Designing a minibinder against a VOC family protein

The target is a VOC family protein from an Alphaproteobacteria bacterium.

Target sequence: MPSEIRHIVFSGAEIASAVREYRRNAGRPLPNGSLRRVDIGTNSGSVRVSLEIAPDNGISTATFDVGSAEITEALVAYCGAHNVPLPAAGAKSLQRFGDSVLLIVALNVTGSGWPLSAGLARATQPKQMPAAAD

Starting binder sequence: DNILSFEEFNELKEEFIEAFREEIGIDEEEISDKVYIWIRYNEDGSVDYYLYVIVDGETYYAYKSDDGVKVEVFPYPQ

The predicted pose of the binder on its target:
Amino acid sequence: MPSEIRHIVFSGAEIASAVREYRRNAGRPLPNGSLRRVDIGTNSGSVRVSLEIAPDNGISTATFDVGSAEITEALVAYCGAHNVPLPAAGAKSLQRFGDSVLLIVALNVTGSGWPLSAGLARATQPKQMPAAAD
Amino acid sequence: DNILSFEEFNELKEEFIEAFREEIGIDEEEISDKVYIWIRYNEDGSVDYYLYVIVDGETYYAYKSDDGVKVEVFPYPQ
């Protein structure tokens, strides 16, 4: 049972930026151009994204399909580049979340966890959440 | 099972965003669309909820207390 679950929501624009950065760094850049559309969907239960790009030189638009494994890697890299806190460990999965994508990170936390300030007061009683221990 | 539904996430987000507006006077347009909620399960069975919001390159977090939602500046990501 995980003792910590994190929810990180990415807009279509953020996903497009993440994929562009990821592919550029991998030597497989997407064409330079205007992002016309981000289509977020599922294929057999897995999140899939299509990016429609209009090249700068006015040639017809092109569509690029990105699967869940690449989206996950791109979003992880995006968090590191953009100061979004993301633990290195933990099981990562994606869900379609309205017109956005939810990155879920589930992990066990031992000892002093985040946040670093131990003085945070309060307990909100869990509604339906299980107790966690480690 | 322990993953927030779309509705639960948005309800919590709305509550925390309102607290951000009240505590630090941030216009809604300045709030990043990036919302980072994490849930910590404590050994005594209690559950803590936190929110991160990035505004002008600065990261803030909010948490619930008995007196309502509190907001603090997160000094540094580690």

All structures and binding effects described here are computed, not measured.

1. Q: Do the binder mutations Ile3 to Leu and Val35 to Ala improve predicted binding? A: No, this is a regression, and the starting design remains the parent sequence. In the binder's loops, Ile3 rests against target Ile104, while Val35 only grazes target His7, Ile8 and Val9. The candidate cannot be placed reliably on the target, so contacts do not reveal which mutation hurts.

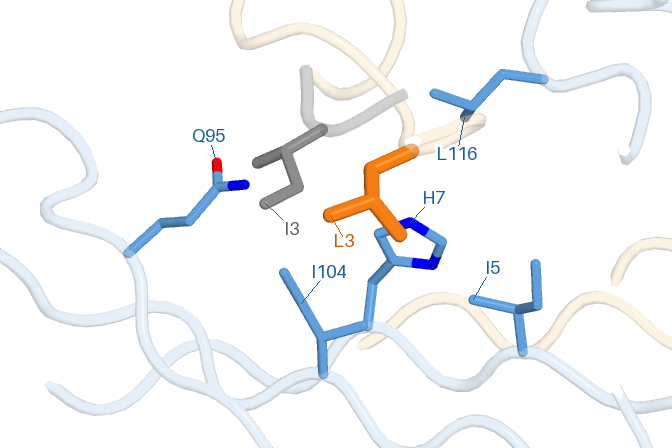
Ile3 to Leu, with the old side chain in gray, the new one in orange, and target residues including Ile5 and Ile104 in blue. Each close-up shows one of several predicted models, with close polar atoms joined by dashes; the discussion ignores those that don't recur across predictions.

2. Q: Is Phe9 to Met with Lys64 to Tyr affinity-enhancing, affinity-reducing or neutral? A: Affinity-reducing, by prediction, so neither is kept. Phe9, in the binder's first helix, sits against target His7, Val9 and Phe97; binder Lys64 has no stable contact. No dependable bound structure emerges, but flexible methionine may fill that patch less well than a flat ring.

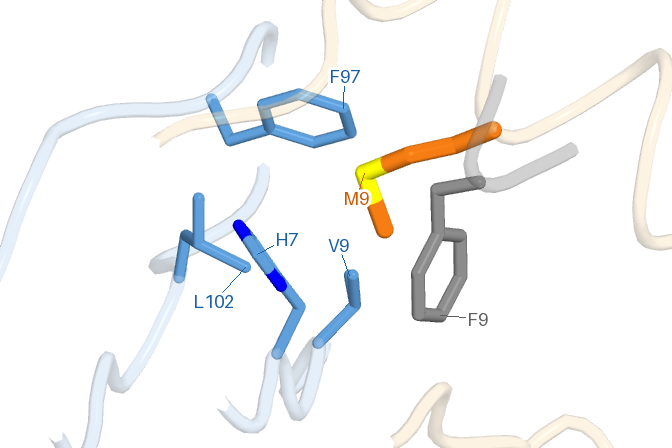
Phe9 to Met beside target His7, Val9, Phe97 and Leu102.

3. Q: After Lys34 to Tyr and Asn42 to Lys, how well does the candidate bind? A: About as well as before, the prediction suggests, and the parent sequence stands. At binder loop position 34, tyrosine still touches target Val84 but gives up lysine's salt bridge to target Glu14. Position 42 has no lasting contact either way. The binder shifts, with no evident compensation for the lost charge pair.

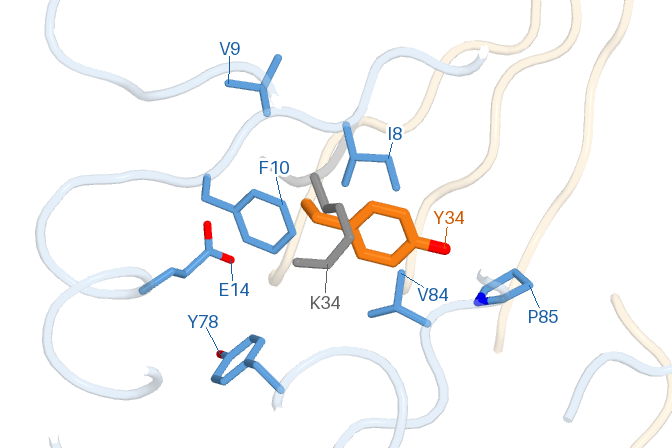
Lys34 to Tyr near target Phe10, Glu14 and Val84.

4. Q: Does Phe9 to Leu with Arg40 to Lys represent an improvement? A: No, a large regression is predicted, and both are dropped. In the parent sequence, Phe9 covers target His7, Val9 and Phe97, and Arg40, on the binder's first strand, meets target Val109. The candidate has no reliable placement, suggesting that preserving hydrophobicity and charge is not enough at one or both sites.

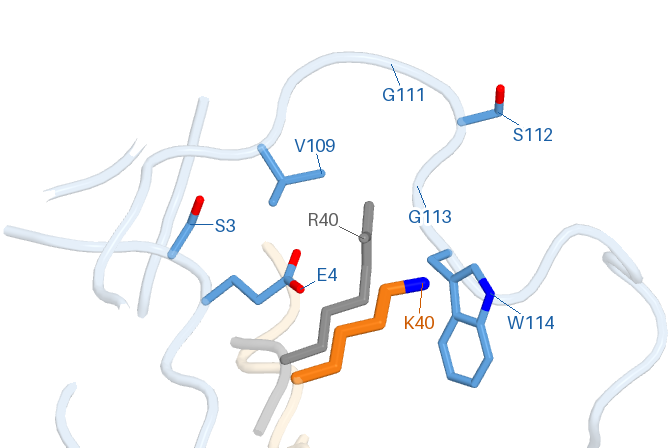
Arg40 to Lys, overlaid on the parent's pose, near target Glu4, Val109 and Gly113.

5. Q: How would you classify the effect of Tyr41 to Leu with Val47 to Ile on affinity? A: Neutral in the prediction, so the parent sequence stays. Binder position 41 trades contact with target Ile5 for Trp114 but keeps its backbone hydrogen bond to target Ser3, which needs no particular side chain. Position 47 stays out of steady contact. As the binder shifts, its Arg40 gains a salt bridge to target Glu4, without net benefit.

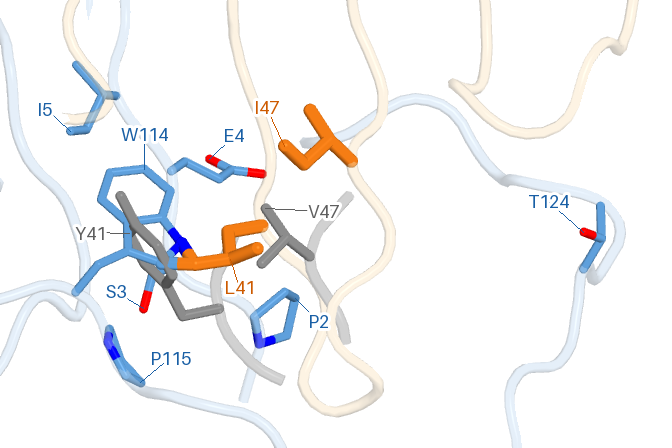
Tyr41 to Leu and Val47 to Ile, with target Ser3, Ile5 and Trp114.

6. Q: After Ile39 to Val and Glu43 to Asp, how well does the candidate bind? A: It is predicted to bind better and becomes the parent sequence. On the binder's first strand, the smaller Val39 loses contact with target His7 but retains backbone pairing with target Ile5. In the following loop, Asp43 touches target Met1 and Pro2 and hydrogen-bonds to the Met1 backbone, whereas Glu43 had no steady partner. That may help, though the binder also moves.

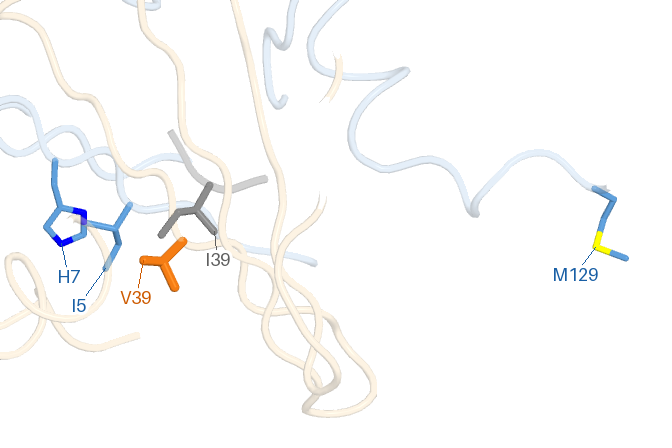
Ile39 to Val beside target Ile5, His7 and Met129.

7. Q: Do Asn2 to Leu and Tyr41 to Glu improve binding? A: Yes, an improvement is predicted, and both carry forward. Binder Asn2 only brushed target Ile5; Leu2 settles against it and target Ser3. Binder Glu41 gives up tyrosine's contact with Ile5 but keeps the backbone bond to Ser3, so leucine plausibly takes over covering this hydrophobic spot. The binder shifts, bringing its Tyr52 to target Trp114 and parting its Asp43 from target Met1.

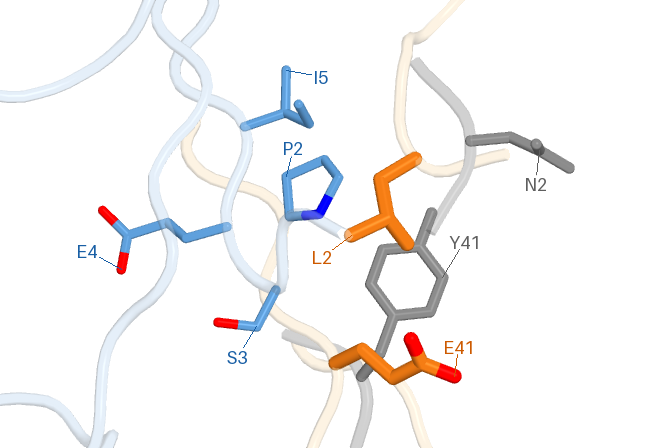
Tyr41 to Glu and Asn2 to Leu beside target Pro2 through Ile5.

8. Q: Do Phe9 to Thr, Tyr36 to Gly, Glu72 to Ile and Phe74 to Met together enhance affinity, reduce it or leave it alone? A: They sharply reduce predicted affinity and are discarded. Binder loop residue Tyr36 lay against target Ile8 and Pro85 and hydrogen-bonded to the latter's backbone, while positions 72 and 74 made little or no contact. No trustworthy complex results; removing the interface rings at 9 and 36 is the likeliest cause.

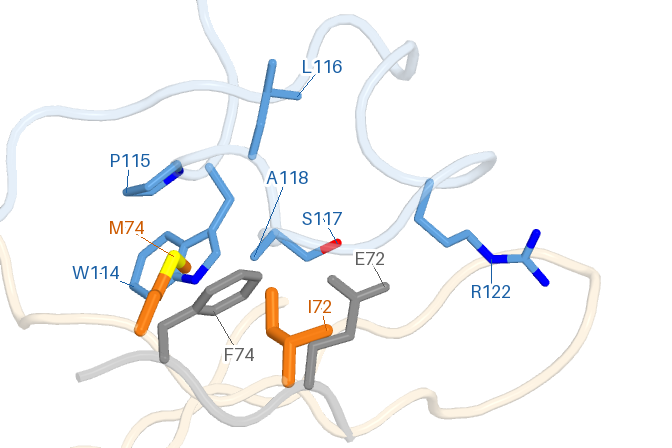
Phe74 to Met and Glu72 to Ile, overlaid on the parent's pose, near target Pro115 and Ala118.

9. Q: With Phe9 to Met and Phe74 to Asn, how well does the candidate bind? A: Far less well, by prediction, so the parent sequence holds. Binder Met9 reaches target His7 and Phe97 but misses Val9, and Asn74, on the fourth strand, loses faint contacts with target Pro115 and Ala118. The shifted binder gains backbone pairing between its Val35 and target Val9, which apparently cannot offset these losses and others at binder Lys34, Tyr36 and Trp38.

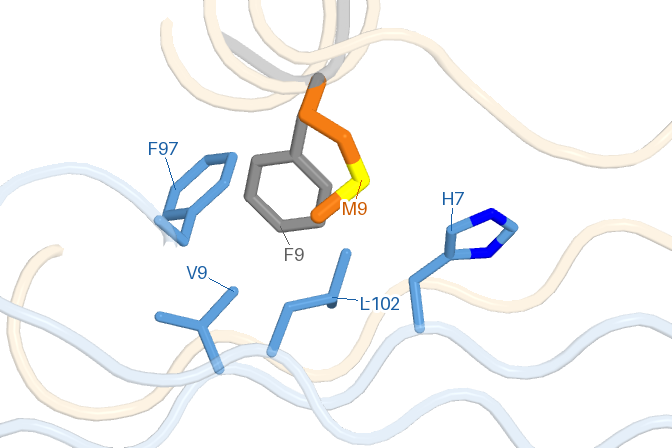
Phe9 to Met among target His7, Val9 and Phe97.

10. Q: Is Leu2 to Ile with Arg40 to Gln an improvement? A: No, predicted binding falls steeply, and neither is retained. Binder Arg40 formed a salt bridge with target Glu4, touched Val109 and Gly113, and hydrogen-bonded to the Gly113 backbone. Uncharged Gln40 merely rests on target Pro2. Since binder Ile2 still meets target Ile5, the loss of arginine's network seems the stronger explanation.

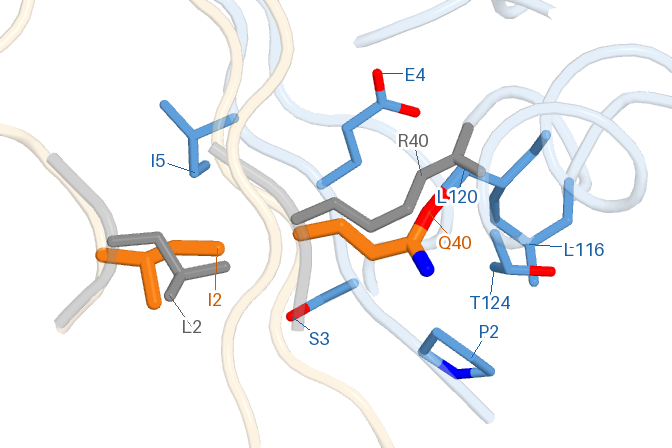
Arg40 to Gln and Leu2 to Ile near target Pro2, Glu4 and Ile5.

11. Q: Is Trp38 to Glu with Tyr50 to Phe affinity-enhancing, affinity-reducing or neutral? A: The computed effect is neutral, leaving the parent sequence unchanged. On the binder's first strand, Trp38 spanned target Arg6, Trp114 and Met129. Glu38 forms a salt bridge with Arg6 but lies near the like-charged target Glu4, and binder positions 50 and 52 lose touch with Trp114. The gain and losses may cancel.

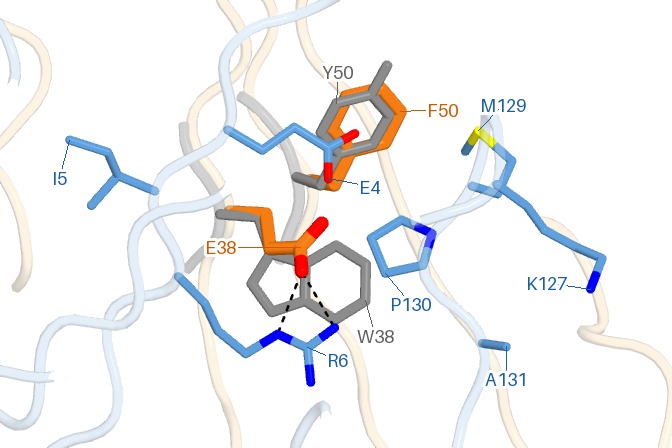
Trp38 to Glu and Tyr50 to Phe, with target Glu4, Arg6 and Met129.

12. Q: After Ile3 to Leu, Ser32 to Thr, Trp38 to Asp and Thr59 to Trp, how well does the candidate bind? A: Better than before, according to the prediction, and all four enter the parent sequence. Binder Asp38 forms a salt bridge with target Arg6 despite the nearby target Glu4. On the third strand, the large Trp59 reaches target Pro85, where threonine had no steady contact. Binder Leu3 still touches target Ile5 and Ile104, and Thr32 has no regular partner. Charge pairing and added packing may both contribute, but neither is tested alone.

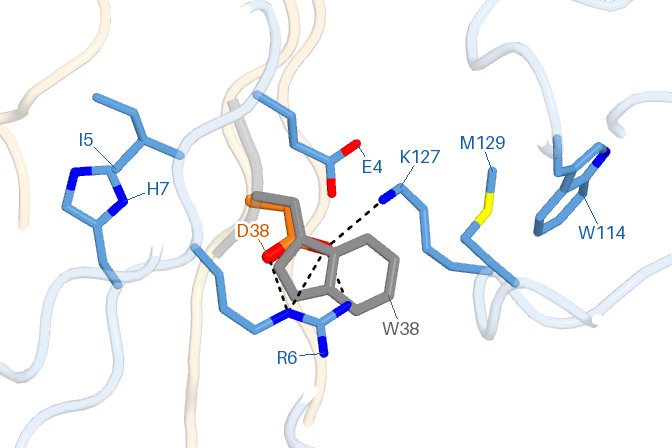
Trp38 to Asp near target Glu4, Arg6 and Trp114.

13. Q: Do Ile37 to Val and Phe74 to Tyr improve binding? A: No, predicted binding is neither better nor worse, and they are not adopted. Binder strand position 37 holds target His7 through backbone hydrogen bonds, which valine also supplies. Position 74 only exchanges glancing contacts with target Ala123 and Pro126 for one with Leu120.

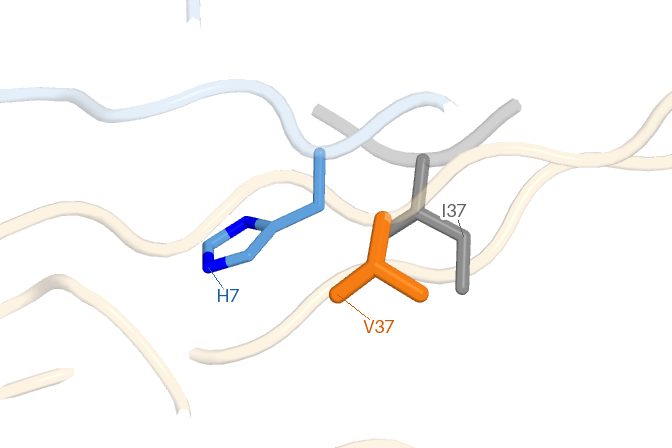
Ile37 to Val beside target His7.

14. Q: How should Phe9 to Met with Lys70 to Glu be classified? A: As affinity-reducing in the prediction, so both are left behind. Binder Met9 again keeps target His7 and Phe97 while losing Val9. Loop position 70 has no stable contact before or after, which points toward the missing ring, although an indirect effect of the charge reversal remains possible.

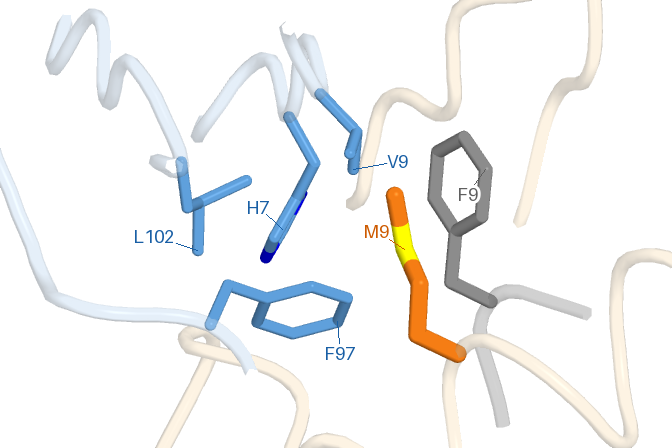
Phe9 to Met with target His7, Val9, Phe97 and Leu102.

15. Q: After Lys34 to Phe and Arg40 to Trp, how well does the candidate bind? A: It is expected to bind much less well, and the parent sequence stays. Binder Phe34 lies against target Phe10, Tyr78, His82 and Val84, but cannot reproduce lysine's salt bridge to Glu14 or its hydrogen bond to the Val9 backbone. Binder Trp40 still touches target Glu4, now without a complementary charge. Aromatic bulk seems a poor substitute for these positive groups.

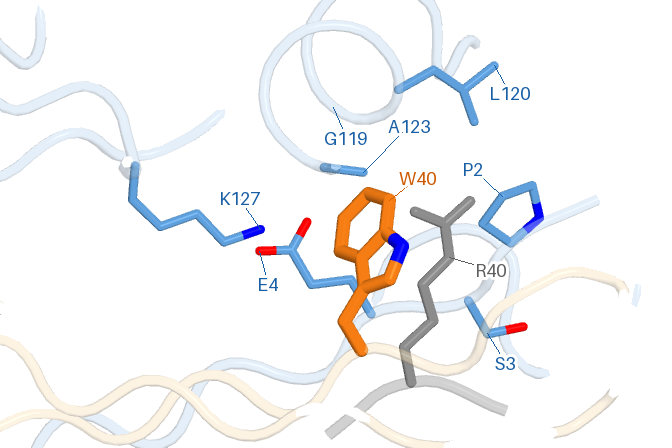
Arg40 to Trp near target Pro2, Glu4 and Leu120.

16. Q: Does Tyr36 to Trp with Ile54 to Phe represent an improvement? A: Yes, predicted binding improves, and both are kept. Binder Trp36 preserves contacts with target Arg6, Ile8 and Pro85 and adds Val84. On the second strand, Phe54 newly reaches target Asn83, and a shift brings binder Tyr52 against target Met129. The larger side chains probably cover this target loop more fully, though their contributions cannot be separated.

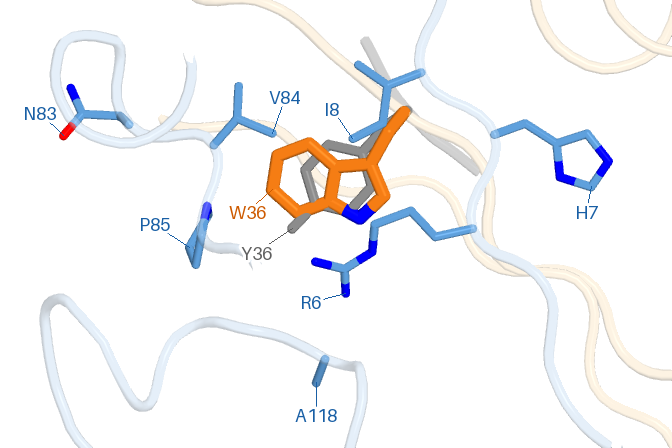
Tyr36 to Trp beside target Arg6, Ile8, Val84 and Pro85.

17. Q: Is Leu2 to Trp with Lys34 to Tyr affinity-enhancing, affinity-reducing or neutral? A: Strongly affinity-reducing, as modelled, so neither carries forward. Binder Trp2 loses leucine's hold on target Ser3 and Ile5. Binder Tyr34 leaves lysine's site around target Phe10, Glu14 and Val84 and lands by Pro2 and Glu4. The binder adopts a different pose, suggesting that one or both original residues help position it.

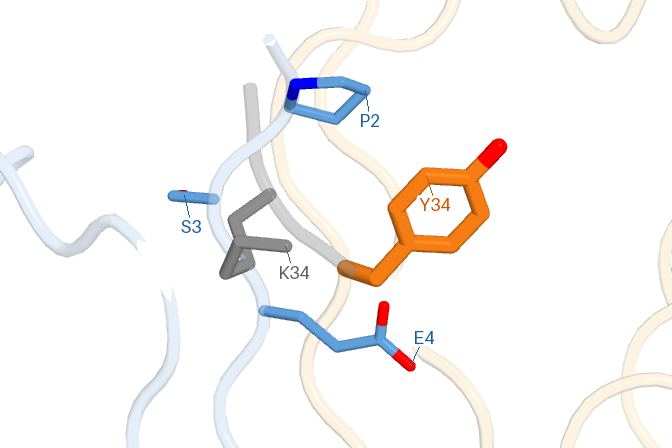
Lys34 to Tyr, with the parent binder overlaid on the new pose, near target Pro2, Ser3 and Glu4.

The best design overall is candidate 16, which accumulates the mutations of candidates 6, 7, 12 and 16. It is predicted to bind far better than the start, with a confidently modelled interface.

Final binder sequence: DLLLSFEEFNELKEEFIEAFREEIGIDEEEITDKVWIDVRENDDGSVDYYLYVFVDGEWYYAYKSDDGVKVEVFPYPQ

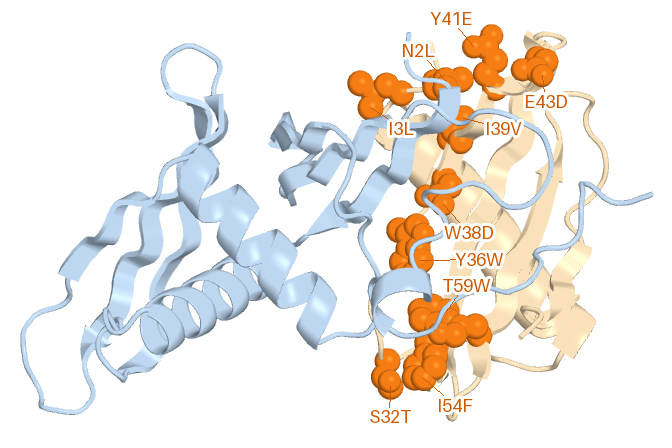
The final complex, with the target pale blue, the binder pale orange and side chains that differ from the start as orange spheres.

The predictions favor a binder whose strand positions 37, 39 and 41 pair through the backbone with target His7, Ile5 and Ser3; their side chains have some freedom. Alongside, they favor aliphatic residues at binder positions 2 and 3 covering target Ile5 and Ile104, and phenylalanines at 6 and 9 against target Phe97. Large aromatics at binder positions 36, 54 and 59 suit the target loop from Asn83 to Pro85. The favored charges are binder Lys34 facing target Glu14 and binder Arg40 facing target Glu4. An acid at binder position 38 can pair with target Arg6, though that does not guarantee a gain.

Because mutations always come in combination, lessons about single positions are inferences. Still, the predictions argue against replacing binder Phe9 or Arg40, even conservatively, since every candidate that does so fares worse. They also discourage aromatics in place of binder Lys34, a change tolerated in the starting design but present in two large predicted losses later.